How does a small helical protein grip a surface where exposed phenylalanines sit among lysines and acidic side chains? It has to cover the greasy rings without leaving the neighbouring charges stripped of water and unpaired. That was the problem posed by this site on a eukaryotic deoxyuridine 5'-triphosphate nucleotidohydrolase. All structures and outcomes here were computed from a structural model, so treat them as plausible predictions that no experiment has verified.

Target sequence: MESQSQQATFFPKLRVKKLVPEASIPVKGSEHAAGYDLMASAPQTVPAKGKALVSTGISMAIPIGNYGRIAPRSGLAAKNFIDVGAGVIDADYRGEVKVLLFNFSEVDFQVNMGDRIAQLIVEKYTRTEIEEVAEGDLDSTERGAGGFGSTGVQGIPSEAKKAEEVKKE

Starting 82-residue minibinder: SELVRRLEAVDVNDPNEVDRAVEDLRAFMKAAMFGEPFPDGYLTPEQIEELKPAFLPLLRRMRDASDDPEYYQMFIDAAEKL

Modelled complex:
């Protein structure tokens, strides 16, 4: 039962088009799941110790102000020694969504039509404009010029890590 | 260096530390096998040879502590062939 105080906002729609009849519309595994399951639209072999680009048979319109991130599903990785290549889908991309799979094993991995091969997470991003600054105009941070392992583990970089811009004028 | 020291210190009985180590391992394997970027750039062959000895003992510890040792054994076998 929904409570009045928790009656949710209307969420922006993720509009999805099937490009082939065999495509599956992405689904969430649960109401509060961060991502939508992406399904293969056709059979595809991912060669042993190789990679393959797997078709989903869909295109989508991600709401402006967001991007789509293709992420692994833990069950696929644990059972089949398969990983997903990182992918970003810009809000204006209308081509077919494809998923890059890596196979670490010595055995070919068979993707079948309808298999859940990755998840899609829609994430907000902040639009910025580049301003080049002179030497000494950037403030110091705890990370400073440190990288790789200075404030955290790889894969979740400190939000203080930033590209430097130098303005000449 | 710093990554090697962190890998050596992983508590294989802490699920959060194991999950982070597995993410590091997958990133390493993609970089080493397929030339993908390791999060802060690409690995040279010399860096791969430096990191491989740090991952193999950790993989063996994770295998020995796991309910799914075959998963880690596949990584061990793949890493030994790098």
């Amino acid at each position: 039962m929904e409570s009045q105080s928790q009656q949710a906002t209307f969420f922006p729609k993720l509009r999805v088009k099937k490009l082939v009849p065999e495509a599956s519309i992405p689904v969430k595994g649960s109401e509060h799941a961060a991502g939508y399951d992406l399904m293969a639209s056709a059979p595809q072999t991912v060669p042993a110790k190789g990679k393959a680009l797997v078709s989903t048979g869909i295109s989508m319109a991600i709401p402006i102000g967001n991007y789509g991130r293709i992420a692994p599903r833990s069950g696929l990785a644990a059972k089949n020694f398969i990983d997903v290549g990182a992918g970003v889908i810009d809000a204006d991309y209308r081509g077919e969504v494809k998923v890059l799979l890596f196979n670490f094993s010595e055995v070919d991995f068979q993707v079948n039509m309808g298999d859940r091969i990755a998840q899609l997470i829609v994430e907000k991003y902040t639009r910025t404009e580049i301003e080049e600054v002179a030497e000494g105009d950037l403030d110091s941070t705890e990370r400073g010029a440190g990288g790789f392992g200075s404030t955290g583990v790889q894969g979740i970089p400190s939000e203080a890590k930033k590209a430097e811009e130098v303005k000449k004028e | 260096s710093e990554l090697v020291r962190r890998l050596e210190a992983v508590d294989v009985n802490d699920p959060n530390e194991v999950d982070r180590a597995v993410e590091d391992l997958r990133a390493f394997m993609k970089a080493a096998m397929f030339g993908e970027p390791f999060p802060d750039g690409y690995l040279t062959p010399e860096q791969i040879e430096e990191l491989k000895p740090a991952f193999l003992p950790l993989l063996r510890r994770m295998r020995d502590a796991s309910d799914d040792p075959e998963y880690y054994q596949m990584f061990i076998d793949a890493a030994e062939k790098l």

The binder began by presenting helix 2 to target Asp83, Phe102 and Phe104, and helix 4 to the region around target Phe81. Each mutant was built on, and compared with, the best design so far, the incumbent. All mutations were in the binder.

The first mutant combined p.Glu23Pro and p.Lys30Pro in helix 2. Glu23 had no steady target contact, while Lys30 lay against target Phe102 and Phe104, formed a salt bridge with Asp83 and hydrogen-bonded to the Val84 backbone. Predicted binding deteriorated sharply, and the model could not place the binder reliably. Two prolines probably disrupted the helix, besides removing the lysine's interactions.

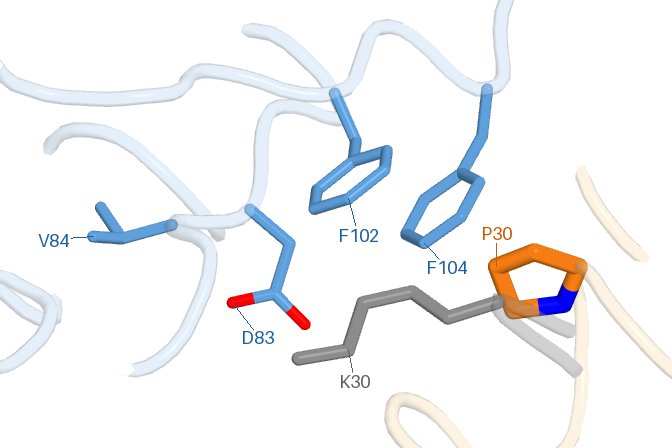
p.Lys30Pro laid onto the earlier pose near target Asp83, Val84, Phe102 and Phe104, with the old side chain gray, the new one orange and target residues blue. Each close-up shows one of several predicted models, with close polar atoms joined by dashes; some don't hold up in repeat predictions, and the text doesn't count them.

Next came p.Arg20Gln, p.Lys30Gln and p.Phe34Ser, all in helix 2. Arg20 made no lasting contact, Lys30 held its salt bridge, and Phe34 rested on target Lys49, Gly50, Phe102 and Phe104. In silico, the trio lowered affinity greatly, leaving no trustworthy pose. Losing either the lysine's charge or the aromatic ring could have been responsible.

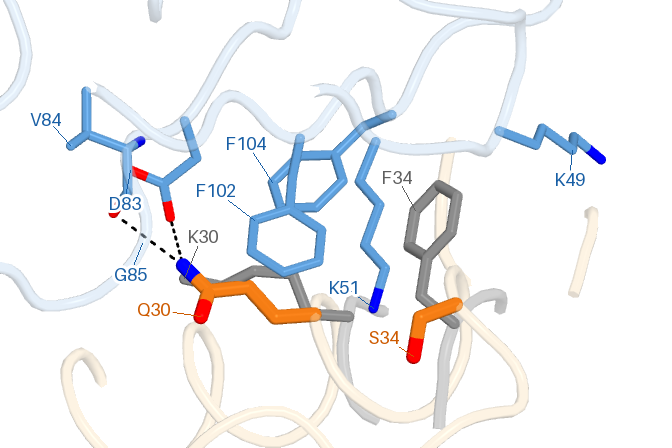
p.Lys30Gln and p.Phe34Ser with target Lys49, Lys51, Asp83, Phe102 and Phe104.

In helix 4, p.Tyr71Asp and p.Phe75Met replaced a tyrosine touching target Ala78 and a phenylalanine touching target Phe81 and Phe104. Applied to the incumbent, the pair favored predicted binding and was carried forward. Asp71 formed a salt bridge with target Lys79, and Met75 kept only the Phe81 contact. The pose shifted, bringing binder Leu25 and Met29 onto target Phe81 and binder Arg26 onto Phe104. The new charge pair and closer seating of helix 2 may both have helped, though neither mutation was tested alone.

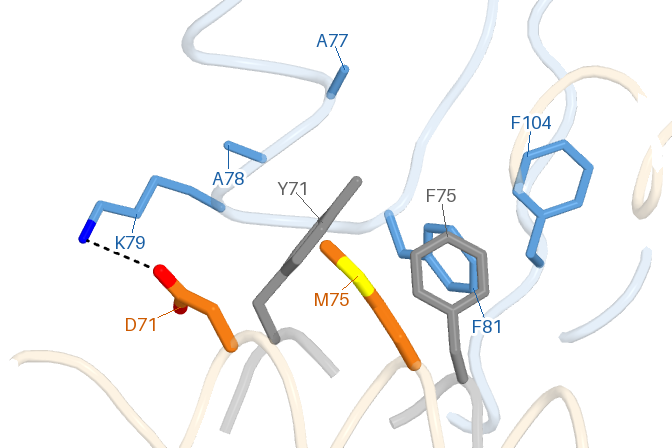
p.Tyr71Asp and p.Phe75Met with target Ala78, Lys79, Phe81 and Phe104.

Another mutant carried p.Leu25Ile, p.Phe34Gln and p.Leu43Phe. Leu25 sat on target Phe81, Phe34 now also reached target Lys51, and the loop residue Leu43 had no stable contact. With these mutations, the complex was expected to form far less readily, and no dependable pose emerged. A polar amide seemed a poor substitute for the ring at 34, but the other changes may have contributed.

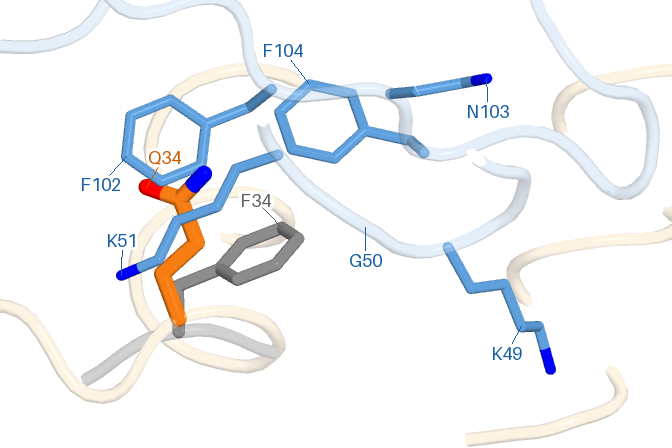
p.Phe34Gln laid onto the earlier pose beside target Lys49, Lys51, Phe102 and Phe104.

The single mutation p.Ala78Val enlarged a helix 4 residue that touched target Phe81. This variant was about level with the incumbent in predicted binding and was not kept. Valine additionally reached target Phe104 and Ser105, while binder Met74 lost Ser105. Apparently there was room for it, but the extra contact brought no net benefit.

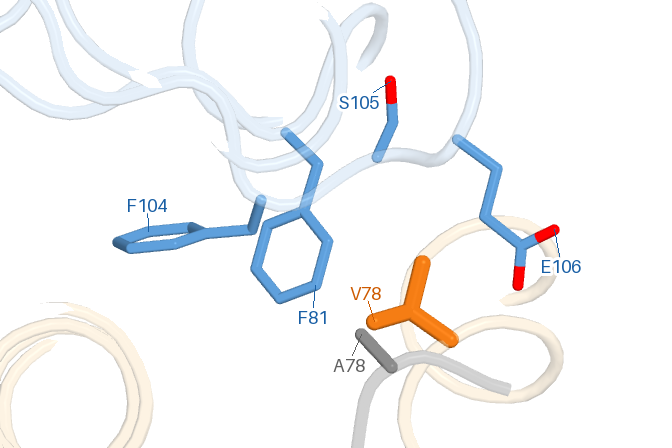
p.Ala78Val with target Phe81, Phe104, Ser105 and Glu106.

Then p.Arg6Phe, p.Arg26Asn and p.Phe34Leu were combined. Arg6 in helix 1 did not engage the target, Arg26 lay on target Ala77 and Phe104 and paired with Asp83, and Phe34 occupied its usual patch. The computed binding outlook was strongly negative, with no credible placement. Asparagine could not supply arginine's charge or reach, and leucine lacked a flat ring, so either loss might have mattered.

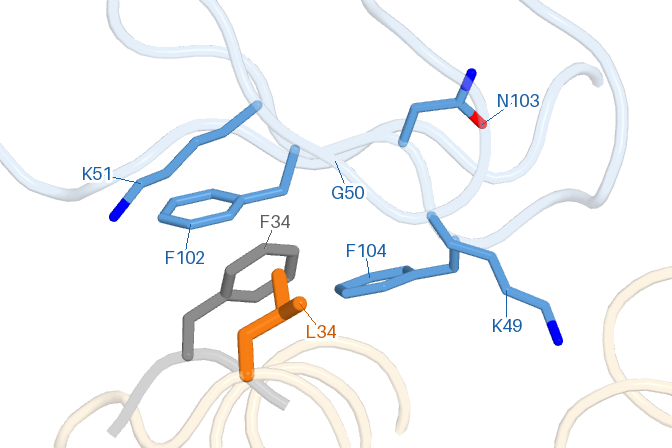
p.Phe34Leu with target Lys49, Gly50, Lys51, Phe102 and Phe104.

The next mutant joined p.Arg20Lys and p.Pro39Glu, at positions without steady contacts, to p.Asp71Tyr, which replaced the partner of target Lys79. Modelled binding deteriorated against the incumbent. The pose moved and the restored tyrosine returned to target Ala78, while Lys20 and Glu39 made no steady contact. This suggested that the acid at 71 was useful, although losing the loop proline could also have cost something.

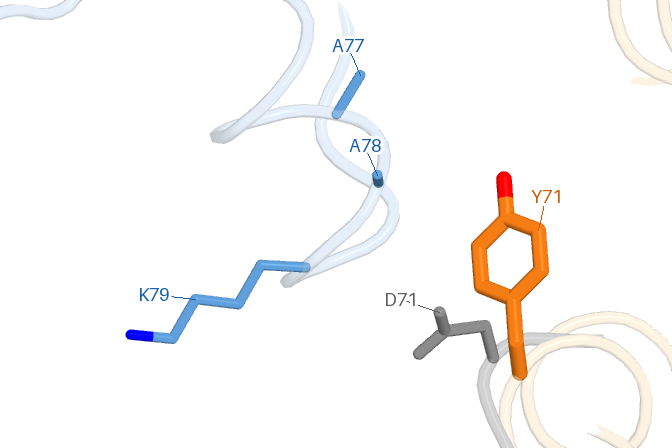
p.Asp71Tyr with target Ala77, Ala78 and Lys79.

In helix 1, p.Arg5Lys changed a residue with no regular target partner. In silico, it left affinity essentially unaltered, and the incumbent stayed. Lysine found no partner either, as might be expected of a charge-preserving swap outside the interface.

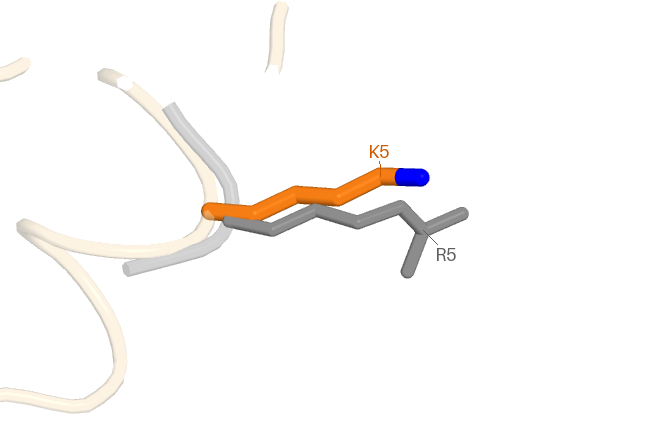
p.Arg5Lys, with no target residue close enough to be drawn.

After that came p.Arg6Asn, p.Lys30Leu and p.Glu36Pro. Arg6 was free of the target, Lys30 bonded to target Asp83 and Val84, and the loop residue Glu36 leaned on target Phe102. Applied to the incumbent, the set disfavored predicted binding. In a shifted pose, Leu30 still touched Phe102 and Phe104 but made neither polar bond, and Asn6 and Pro36 held no contacts. Leucine seemed to mimic only the greasy stem of lysine, though the lost loop contact may have shared the blame.

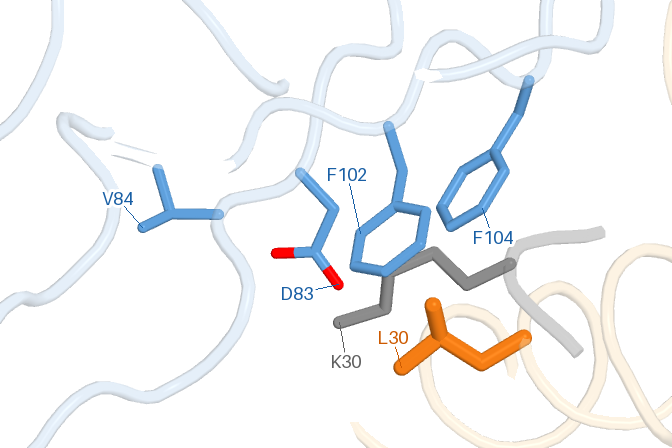
p.Lys30Leu with target Asp83, Val84, Phe102 and Phe104.

The pair p.Arg20Tyr and p.Met74Lys altered one non-contacting position and a helix 4 methionine nestled against target Asn80, Phe81 and Ser105. The resulting complex was predicted to form less readily. Tyr20 stayed off the target, and Lys74 only grazed target Lys79 and Phe81. Lost packing and a positive charge near Lys79 were plausible causes.

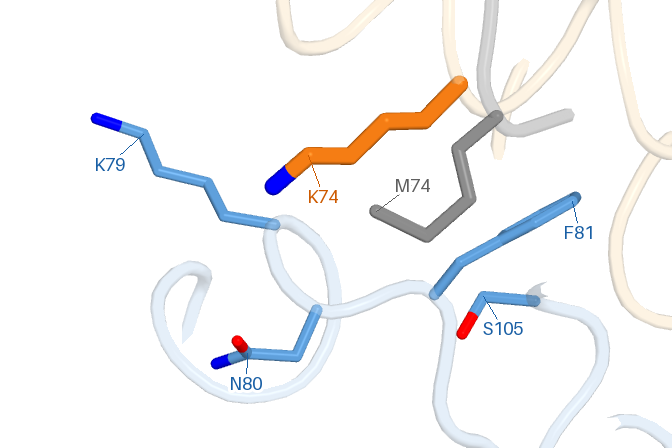
p.Met74Lys with target Lys79, Asn80, Phe81 and Ser105.

On its own, p.Phe34Met replaced the ring lying against target Lys49, Gly50, Lys51, Phe102 and Phe104. This variant was predicted to be a much weaker binder than the incumbent and could not be docked convincingly. Here the loss belonged to position 34 alone. Methionine is hydrophobic and fairly large, so the patch probably needed a rigid, flat face as well.

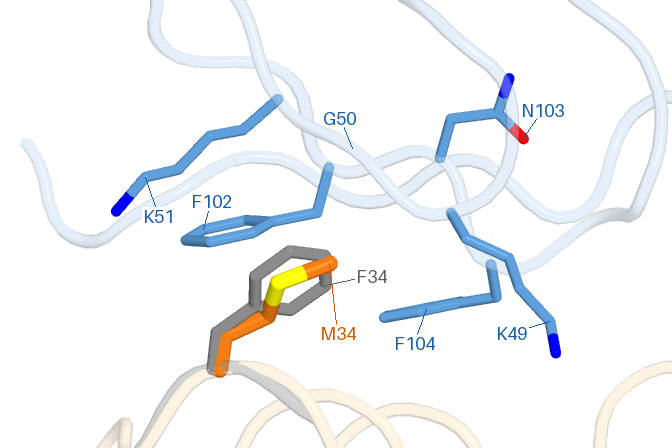
p.Phe34Met laid onto the earlier pose beside target Lys49, Lys51, Phe102 and Phe104.

A further mutant combined p.Leu3Tyr, p.Phe34Lys and p.Met74Thr. Leu3 in helix 1 had no steady contact, whereas Phe34 and Met74 packed as just described. The predicted binding outlook was very poor, and the pose was unresolved. Lys34 would have brought a positive charge toward target Lys49 and Lys51, and threonine would have shortened the reach of position 74, but the effects could not be separated.

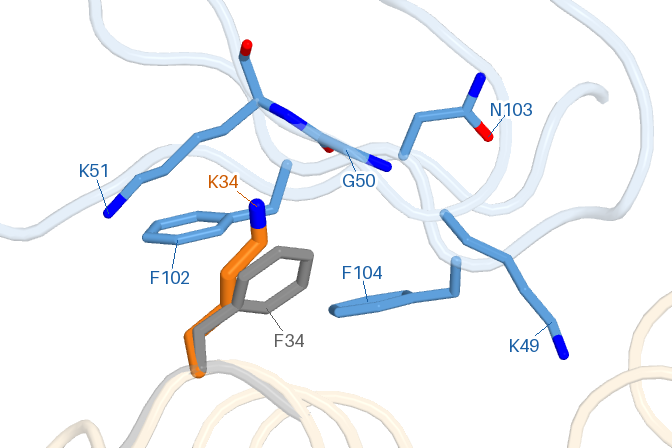
p.Phe34Lys laid onto the earlier pose beside target Lys49, Lys51, Phe102 and Phe104.

With p.Phe34Ile, a branched aliphatic side chain took the ring's place against the same target lysines and phenylalanines. Computed binding deteriorated severely, again without a reliable pose. This single change reinforced the inference that hydrophobicity could not stand in for aromatic shape.

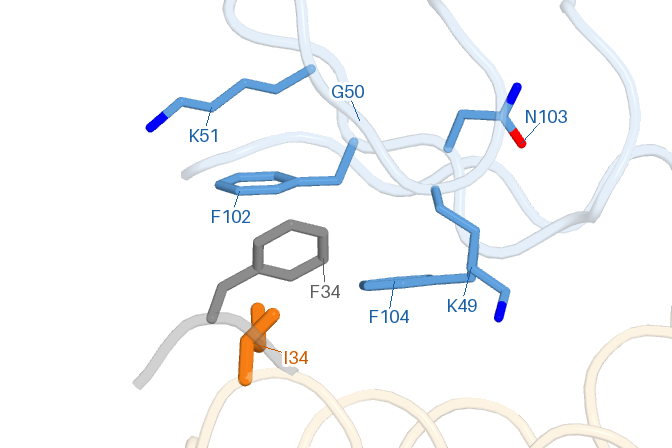
p.Phe34Ile with target Lys49, Gly50, Lys51, Phe102 and Phe104.

In helix 4, p.Ala79Leu enlarged a residue with no steady hold on the target. In silico, it raised affinity, and this mutant became the incumbent. Leu79 made no steady contact either, but binder Asp68 gained a salt bridge to target Lys79 while binder Met74 lost Phe81. The effect was presumably indirect, perhaps through packing within the binder.

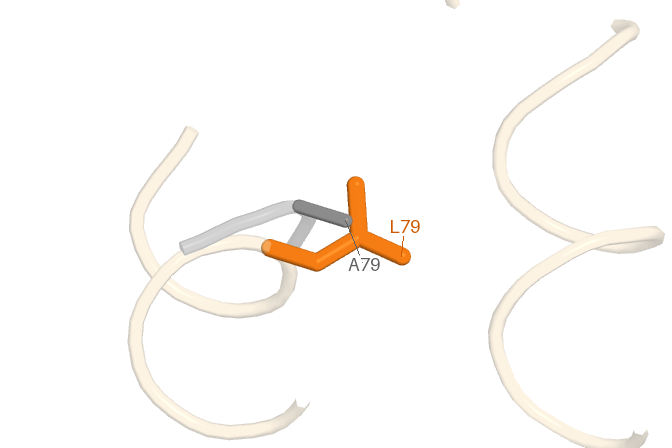
p.Ala79Leu, with no target residue close enough to be drawn.

The mutations p.Val22Leu and p.Asp24Val, at non-contacting helix 2 positions, were then combined with p.Ala78Val, where alanine touched target Phe81. Applied to the incumbent, they favored modelled binding and were kept. Val78 touched only Phe81, and Leu22 and Val24 stayed off the target. Binder Asp71 gained target Ala78, and Met74 regained Phe81 but left Ser105. Binder Asp68 lost its salt bridge, and binder Lys81 lost its packing against target Glu106. These exchanges did not clearly explain the gain. Since p.Ala78Val had been neutral in the earlier background, the helix 2 changes or the combination may have mattered.

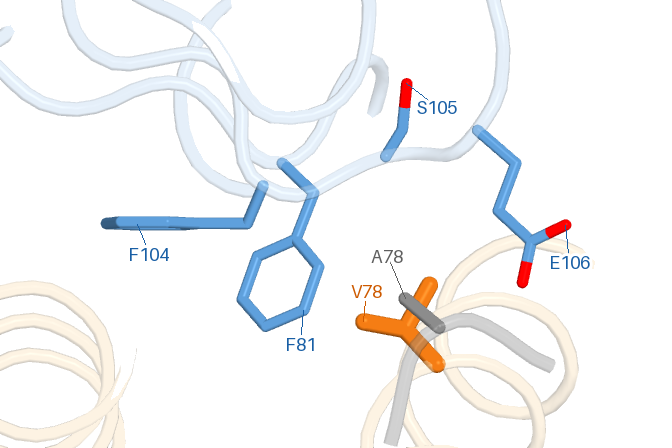
p.Ala78Val with target Phe81, Phe104, Ser105 and Glu106.

That last mutant was the best overall, with a confidently modelled interface and far better predicted binding than the start. It carried p.Val22Leu, p.Asp24Val, p.Tyr71Asp, p.Phe75Met, p.Ala78Val and p.Ala79Leu.

Final sequence: SELVRRLEAVDVNDPNEVDRALEVLRAFMKAAMFGEPFPDGYLTPEQIEELKPAFLPLLRRMRDASDDPEDYQMMIDVLEKL

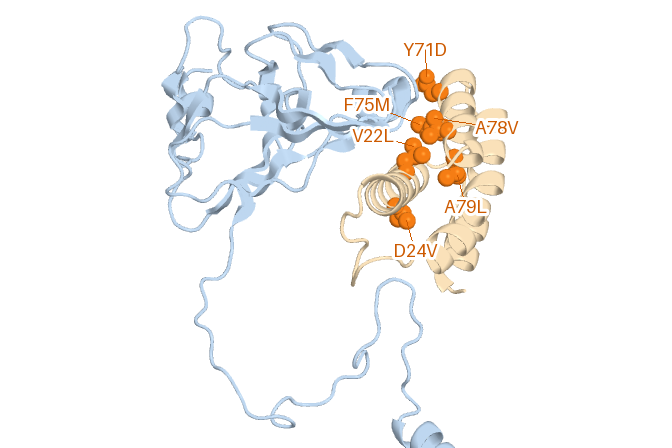
The final complex, with the target pale blue, the binder pale orange and side chains that differ from the start as orange spheres.

For this target, the predictions most clearly favored phenylalanine at binder position 34, against target Lys49, Gly50, Lys51, Phe102 and Phe104, although no other aromatic was tried. On evidence from combined mutations, they also favored long, positive side chains at 26 and 30 to pair with target Asp83, and an acid at 71 near target Lys79, though that salt bridge was absent from the final model. Target Phe81 was covered by hydrophobic binder residues at 25, 29, 74, 75 and 78. At the edges, binder Leu3, Pro39 and Asp40 met target Phe148, and binder Lys81 still paired with target Glu106. Larger hydrophobic residues away from the interface, notably Leu79, could help too. The changes to avoid, by these predictions, were non-aromatic residues at 34, loss of the charges facing Asp83, lysine at 74 and prolines within helix 2.